# Shaping a Minibinder for a MerR-Type Protein

Let us begin with a leucine. It sits in a target loop that runs glycine, proline, glycine, leucine, isoleucine, phenylalanine, offering both greasy side chains and backbone available for hydrogen bonding. Our target is a bacterial HTH merR-type domain-containing protein, and our binder is a 67-residue minibinder with two helices.

Here is the target: MYKIGEFSKITSLTIKALRYYEEQGILCPSERDKNGYRLYNDQDYERARLIALLRGLDFSIMEIRDVISNYGGEEDLSYFLKEKQAQILERIAGEKALLKKLEEALPGGSAAGIIRQEYDIVIKEIEEMIVVSTRFRGAYSDVGKYIGSLYKAAGNKSFGCPFSLYYDEEYREDADVELCVPVKGMVQASGISCRKLPGCRTISTIHKGGYDELGFAYKALLDAAYERNLQPVSPSREIYRKGPGLIFRGNPSNYVTELMIPVREMDIPMQEQKG

And here is the starting binder: SVEEEIEDFLFYARGRANRIVSYYYWLYKQNGKLSEELLKEFREALEEFMSEVRIVMKIYEKKLKKQ

Folding the sequences together gives this model.
Amino acid sequence: MYKIGEFSKITSLTIKALRYYEEQGILCPSERDKNGYRLYNDQDYERARLIALLRGLDFSIMEIRDVISNYGGEEDLSYFLKEKQAQILERIAGEKALLKKLEEALPGGSAAGIIRQEYDIVIKEIEEMIVVSTRFRGAYSDVGKYIGSLYKAAGNKSFGCPFSLYYDEEYREDADVELCVPVKGMVQASGISCRKLPGCRTISTIHKGGYDELGFAYKALLDAAYERNLQPVSPSREIYRKGPGLIFRGNPSNYVTELMIPVREMDIPMQEQKG
Amino acid sequence: SVEEEIEDFLFYARGRANRIVSYYYWLYKQNGKLSEELLKEFREALEEFMSEVRIVMKIYEKKLKKQ
Repeated sequence: MYKIGEFSKITSLTIKALRYYEEQGILCPSERDKNGYRLYNDQDYERARLIALLRGLDFSIMEIRDVISNYGGEEDLSYFLKEKQAQILERIAGEKALLKKLEEALPGGSAAGIIRQEYDIVIKEIEEMIVVSTRFRGAYSDVGKYIGSLYKAAGNKSFGCPFSLYYDEEYREDADVELCVPVKGMVQASGISCRKLPGCRTISTIHKGGYDELGFAYKALLDAAYERNLQPVSPSREIYRKGPGLIFRGNPSNYVTELMIPVREMDIPMQEQKG
Repeated sequence: SVEEEIEDFLFYARGRANRIVSYYYWLYKQNGKLSEELLKEFREALEEFMSEVRIVMKIYEKKLKKQ
């Protein structure tokens, strides 16, 4: 048994770090003495070594908690290591893509000839459909947190592609999002909405590439709607036709997202009525 | 439980499989024809999906033995 000061020395972890790991629930002293002082055993030492390994591999505290909760041997750890490797590879690919854009934008590069994706704009009628959905306020990156529970609620009735409805009229970091999974018939599940989405006329396009470039597609759609005297209405729809895999993200440049903005014929503007 | 986690994963995997099929069906409808290139890409997507499923299922198989 080791007191916290001794354990700090043998693990090369500060006492502050050891208290933080206890607070976070990833490394707790196995016992306390009669005076309430922390006592660590050899199993705690082995856990500290695992934590140090994982921290050195850029695992977050949350990820470490997941590993510790599910760690049953070398093969279980291999799953978590492969997931981290995929995350790192994706970050490398993203950084390389960013570097290429910077090189093209630098003076003397191809900055004057930076070519944005051109968008084919289509006006189409979409039919009503039944969805299971959850509505939340959050970052656009939070969509992945909710999709699993929707597929569970949908069961064998799910089909097609997931999509998000965005209700805000402006960009917000704390967006009003409804994440949807199409279903073949009505289902009931706690905390999950199931409803018919009405059909509507849309102006739509297909964006190939990362989600960080969707703004270009939205601009193209809005410009095209106004050129055609069509009034855009909420909510816009992002259909994720091709995206990340189960474990691995893949190459974001190969993602395919279909964007749809509902439209109606332009009404007489309220400003003309002020006269 | 481990059994509940496996069930959740299976439903999630079904959803991903539906997206793969839906994407290549959508491309087929956009192109009007099934090309050799399209079929090759579809096969590769399914193979990648299956490799991911095998990894996850191996993890759960070990968890069941330790219950």

Every structure and every shift in binding that we discuss is computed, and none has been checked by experiment.

Our leucine is target L246. The binder's first helix lies against it and reaches across to the target's stretch from Y151 to P162, while the second helix meets L246, I247 and F248. Each trial makes a mutation in the best design so far, which we call the template.

## Trial 1: N18F

We start in the first helix with N18F, and by the model the variant is less likely to bind. Binder N18 hydrogen-bonds to the backbone and side chain of target S158 and rests against F159. With phenylalanine there, the binder cannot be placed reliably. Presumably a bulky ring unable to make those bonds suits this polar spot poorly. We keep asparagine.

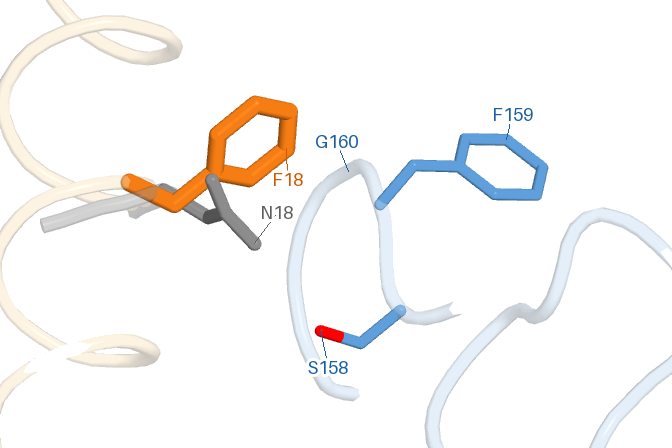
Here is N18F, with the old side chain gray, the new one orange, and target S158, F159 and G160 blue. These views use one predicted model apiece and draw its polar contacts as dashes; the text goes by what most predictions agree on, which may be fewer bonds.

## Trial 2: K63S

K63S, near the end of the second helix, is inferior by the score. The binder's lysine only grazes target N70, and the variant's position on the target is uncertain. So faint a contact does not explain the loss. Lysine stays.

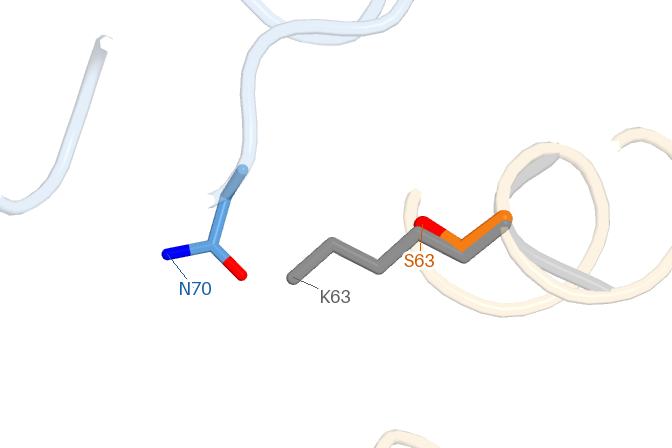
K63S appears beside target N70, with the variant laid onto the template's pose.

## Trial 3: F11E

Back in the first helix, F11E is predicted to be tolerated. Binder F11 lies against target K152 and G155, whereas glutamate touches only K152. Elsewhere, binder R16 gains a hydrogen bond to the backbone of target G245. You might expect an acid beside a lysine to help, but no salt bridge appears, and the template stands.

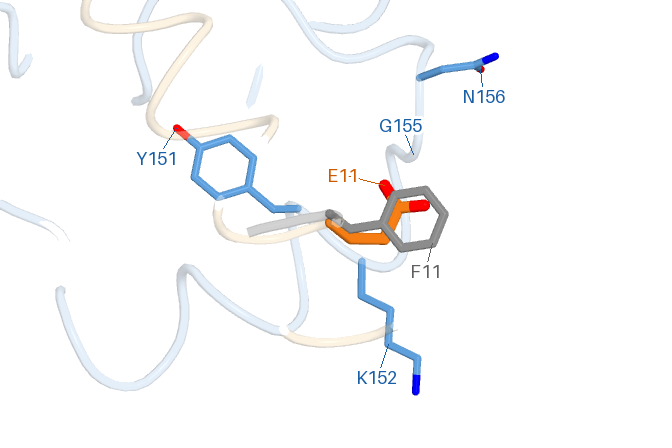
F11E is shown with target Y151, K152, G155 and N156.

## Trial 4: R16F

With R16F, also in the first helix, the modelled interface improves greatly. The binder's arginine hydrogen-bonds to the backbone of target P244 and leans on L246. Phenylalanine gives up that bond and settles against P244, G245 and L246. Binder S22 also loses its hydrogen bond to the backbone of target G160.

Why might this trade pay? Proline, glycine and leucine present a largely nonpolar surface, which a flat ring probably covers better than a charged group that is costly to remove from water. F16 enters the template.

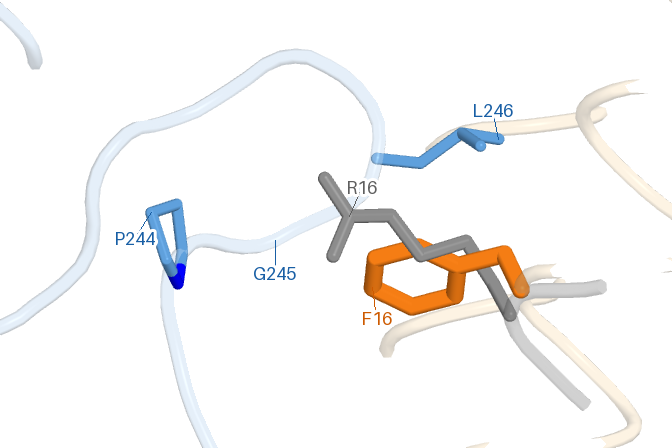
R16F faces target P244, G245 and L246.

## Trial 5: Y12L

One helical turn away, Y12L is predicted to be advantageous. In the current template, binder Y12 touches target I147, Y151 and L246; leucine retains Y151 and L246. Meanwhile binder R14 gains hydrogen bonds to the backbone of target N156 and to the backbone and side chain of S158, and binder F16 slips off target P244.

Perhaps the smaller hydrophobic residue lets the helix seat more comfortably, though we cannot separate the local fit from the shifts around it. We carry L12 forward.

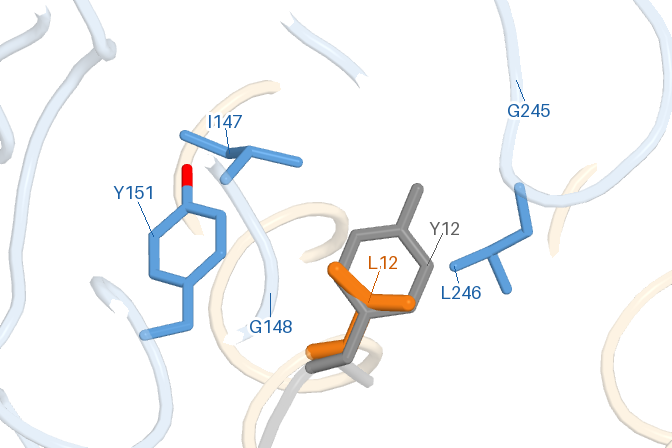
Around Y12L we see target I147, G148, Y151, G245 and L246.

## Trial 6: E52K

Now we make E52K in the second helix, and the modelled interface deteriorates sharply. Binder E52 nestles against the target loop from G245 to F248, hydrogen-bonding to the backbone of L246, I247 and F248. Lysine still touches I247 and F248 but makes none of those bonds. Binder R19 also loses target C161, and binder I55 loses target F248.

The likely explanation is that the carboxylate accepts hydrogen bonds from a row of backbone amides. Lysine, itself a donor, cannot take that role. We retain glutamate.

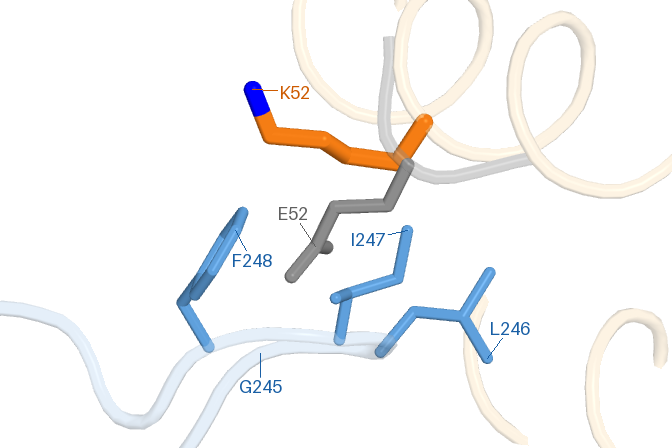
E52K is drawn against target G245, L246, I247 and F248.

## Trial 7: K40E

K40E leaves the design about as likely to bind, by the model. Neither residue makes a lasting target contact from this part of the second helix, which may be why reversing the charge matters so little. Binder I55 loses its contact with target Y79, at no evident cost. The template keeps K40.

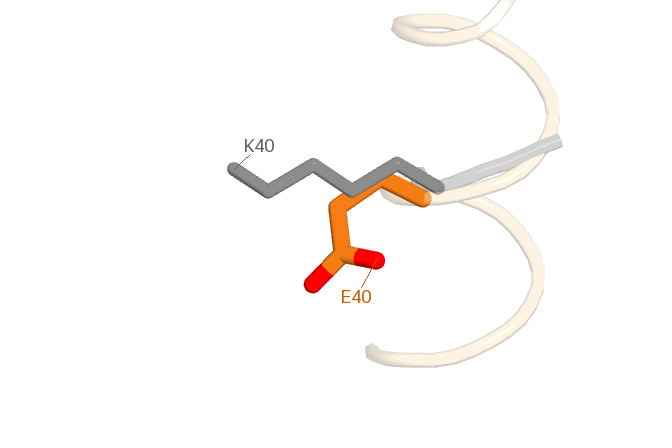
K40E is shown with no target residue near enough to draw.

## Trial 8: I59K

Further along that helix, I59K comes out about level by the score. Binder I59 rests on target Y79, while lysine finds no steady partner. This suggests that the hydrophobic contact here contributes little. We continue with isoleucine.

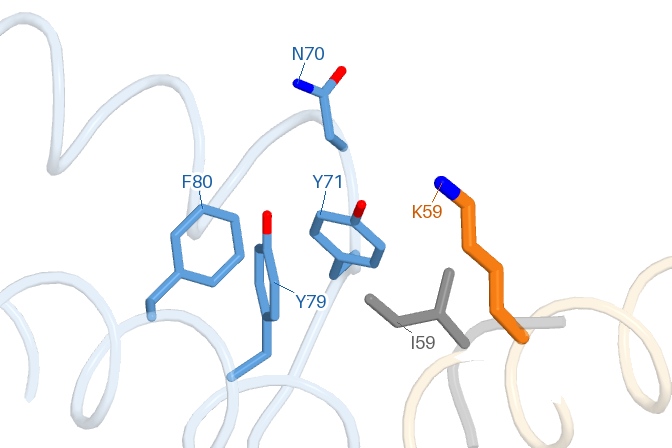
The view of I59K includes target N70, Y71, Y79 and F80.

## Trial 9: D8E

After D8E, early in the first helix, the modelled interface is neither better nor worse. Binder D8 forms a salt bridge with target K152; the longer glutamate touches G148 instead. Salt bridges at the rim of an interface compete with water and are often worth little, which could be the case here. D8 remains.

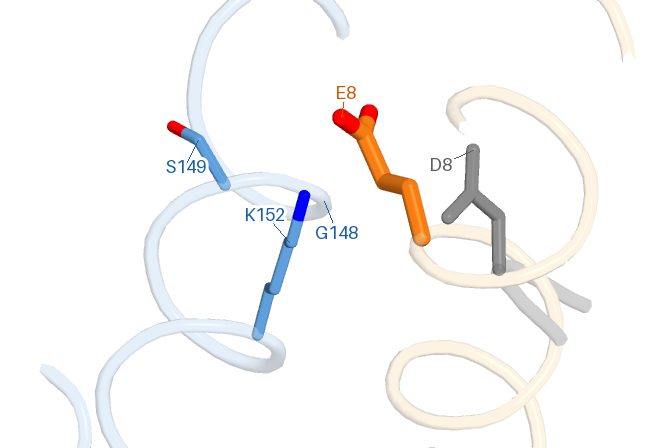
D8E sits beside target G148, S149 and K152.

## Trial 10: R14N

R14N, in the first helix, is predicted to be neutral. Binder R14 hydrogen-bonds to the backbone of target G155, N156 and S158, and to the S158 side chain. The shorter asparagine merely brushes these residues. That network looks impressive, yet it appears dispensable, so we should hesitate to credit it for the gain from Y12L. The template is unchanged.

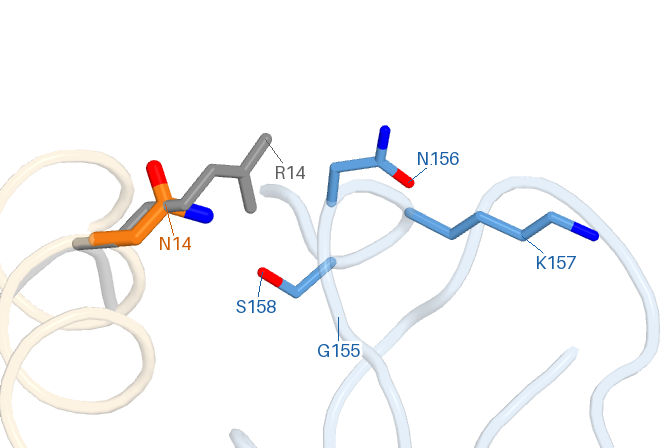
R14N is pictured with target G155, N156, K157 and S158.

## Trial 11: L10M

With L10M, the modelled interface holds steady. Neither side chain engages the target consistently from this first-helix position, so exchanging one hydrophobic residue for another plausibly changes little. We stay with leucine.

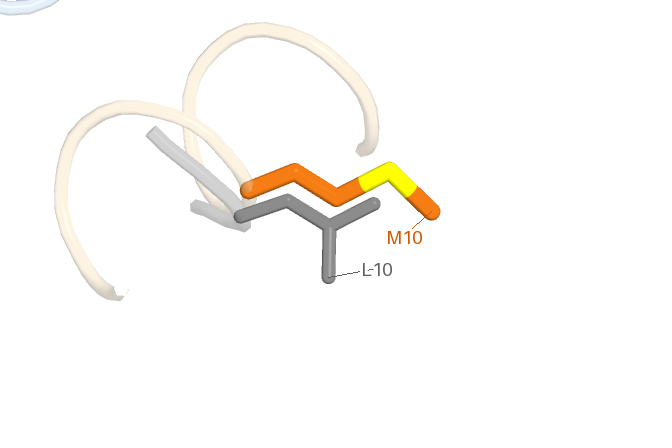
L10M appears without target residues, since none lies close enough.

## Trial 12: R14Q

Returning to binder position 14, we find R14Q on a par with the template by the score. Glutamine preserves the hydrogen bonds to the target's G155 backbone and S158 side chain, while dropping those to the backbone of N156 and S158. Arginine, glutamine and asparagine thus fare alike despite quite different bonding. Arginine is retained.

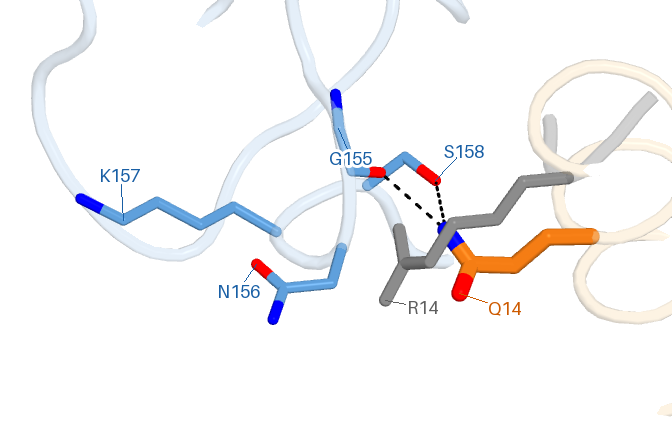
Target G155, N156, K157 and S158 accompany R14Q.

## Trial 13: F11Y

F11Y makes the design no more or less likely to bind, by the model. Binder F11 now touches target Y151, K152 and G155; tyrosine keeps K152 and G155, and binder R14 loses its hydrogen bonds to target S158. Since glutamate is also tolerated here in the earlier template, this position seems undemanding. We keep F11.

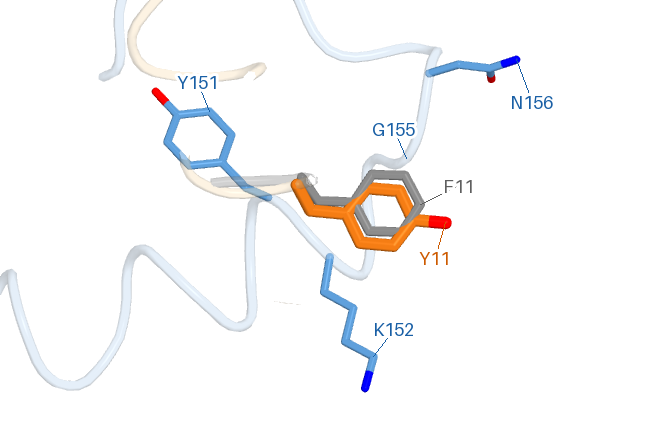
F11Y lies alongside target Y151, K152, G155 and N156.

## Trial 14: F16Y

The mutation F16Y is predicted to be tolerated, without a gain. Both rings cover target G245 and L246, although binder R19 loses its contact with target C161. This fits the idea that the ring is what suits the loop, with the hydroxyl making little difference. Phenylalanine stays.

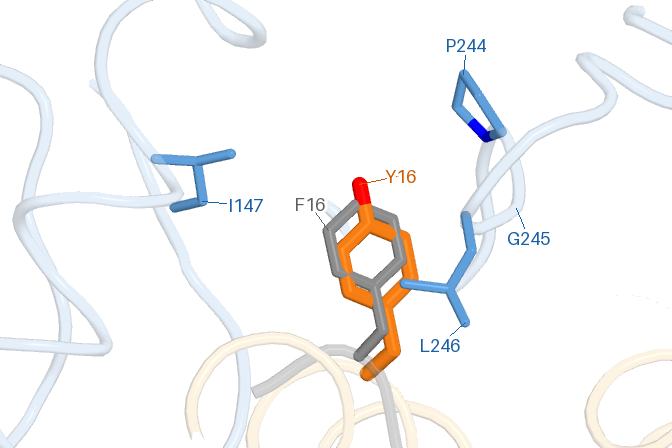
F16Y is shown near target I147, P244, G245 and L246.

## What the target wants

The best design carries R16F and Y12L. By the model, it is far more likely to bind than the starting binder, and its interface is predicted with confidence.

Here is its sequence: SVEEEIEDFLFLARGFANRIVSYYYWLYKQNGKLSEELLKEFREALEEFMSEVRIVMKIYEKKLKKQ

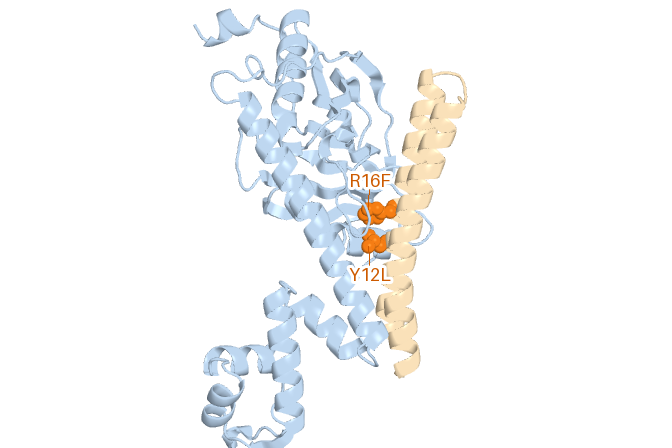
In the whole final complex, the target is pale blue and the binder pale orange, with the side chains from Y12L and R16F as orange spheres.

So we return to target L246. The predictions favor a binder that satisfies both sides of its loop's chemistry: an aromatic ring at binder position 16 over target G245 and L246, leucine at 12 between target Y151 and L246, and glutamate at 52 to accept hydrogen bonds from the loop's backbone. They also favor keeping the small, polar N18 opposite target S158.

Binder R19, Y23 and W26 cover the region around target R241, and binder F9, F49, I55 and V56 surround the loop's hydrophobic side chains, but their individual importance is untested. Binder positions 8, 10, 11, 14, 40 and 59 accept the substitutions tried.

The predictions argue most strongly against lysine at 52 and arginine at 16. They also disfavor phenylalanine at 18, tyrosine at 12 and, for unclear reasons, serine at 63. Above all, they favor covering the loop's nonpolar surface while giving its backbone a hydrogen-bonding partner.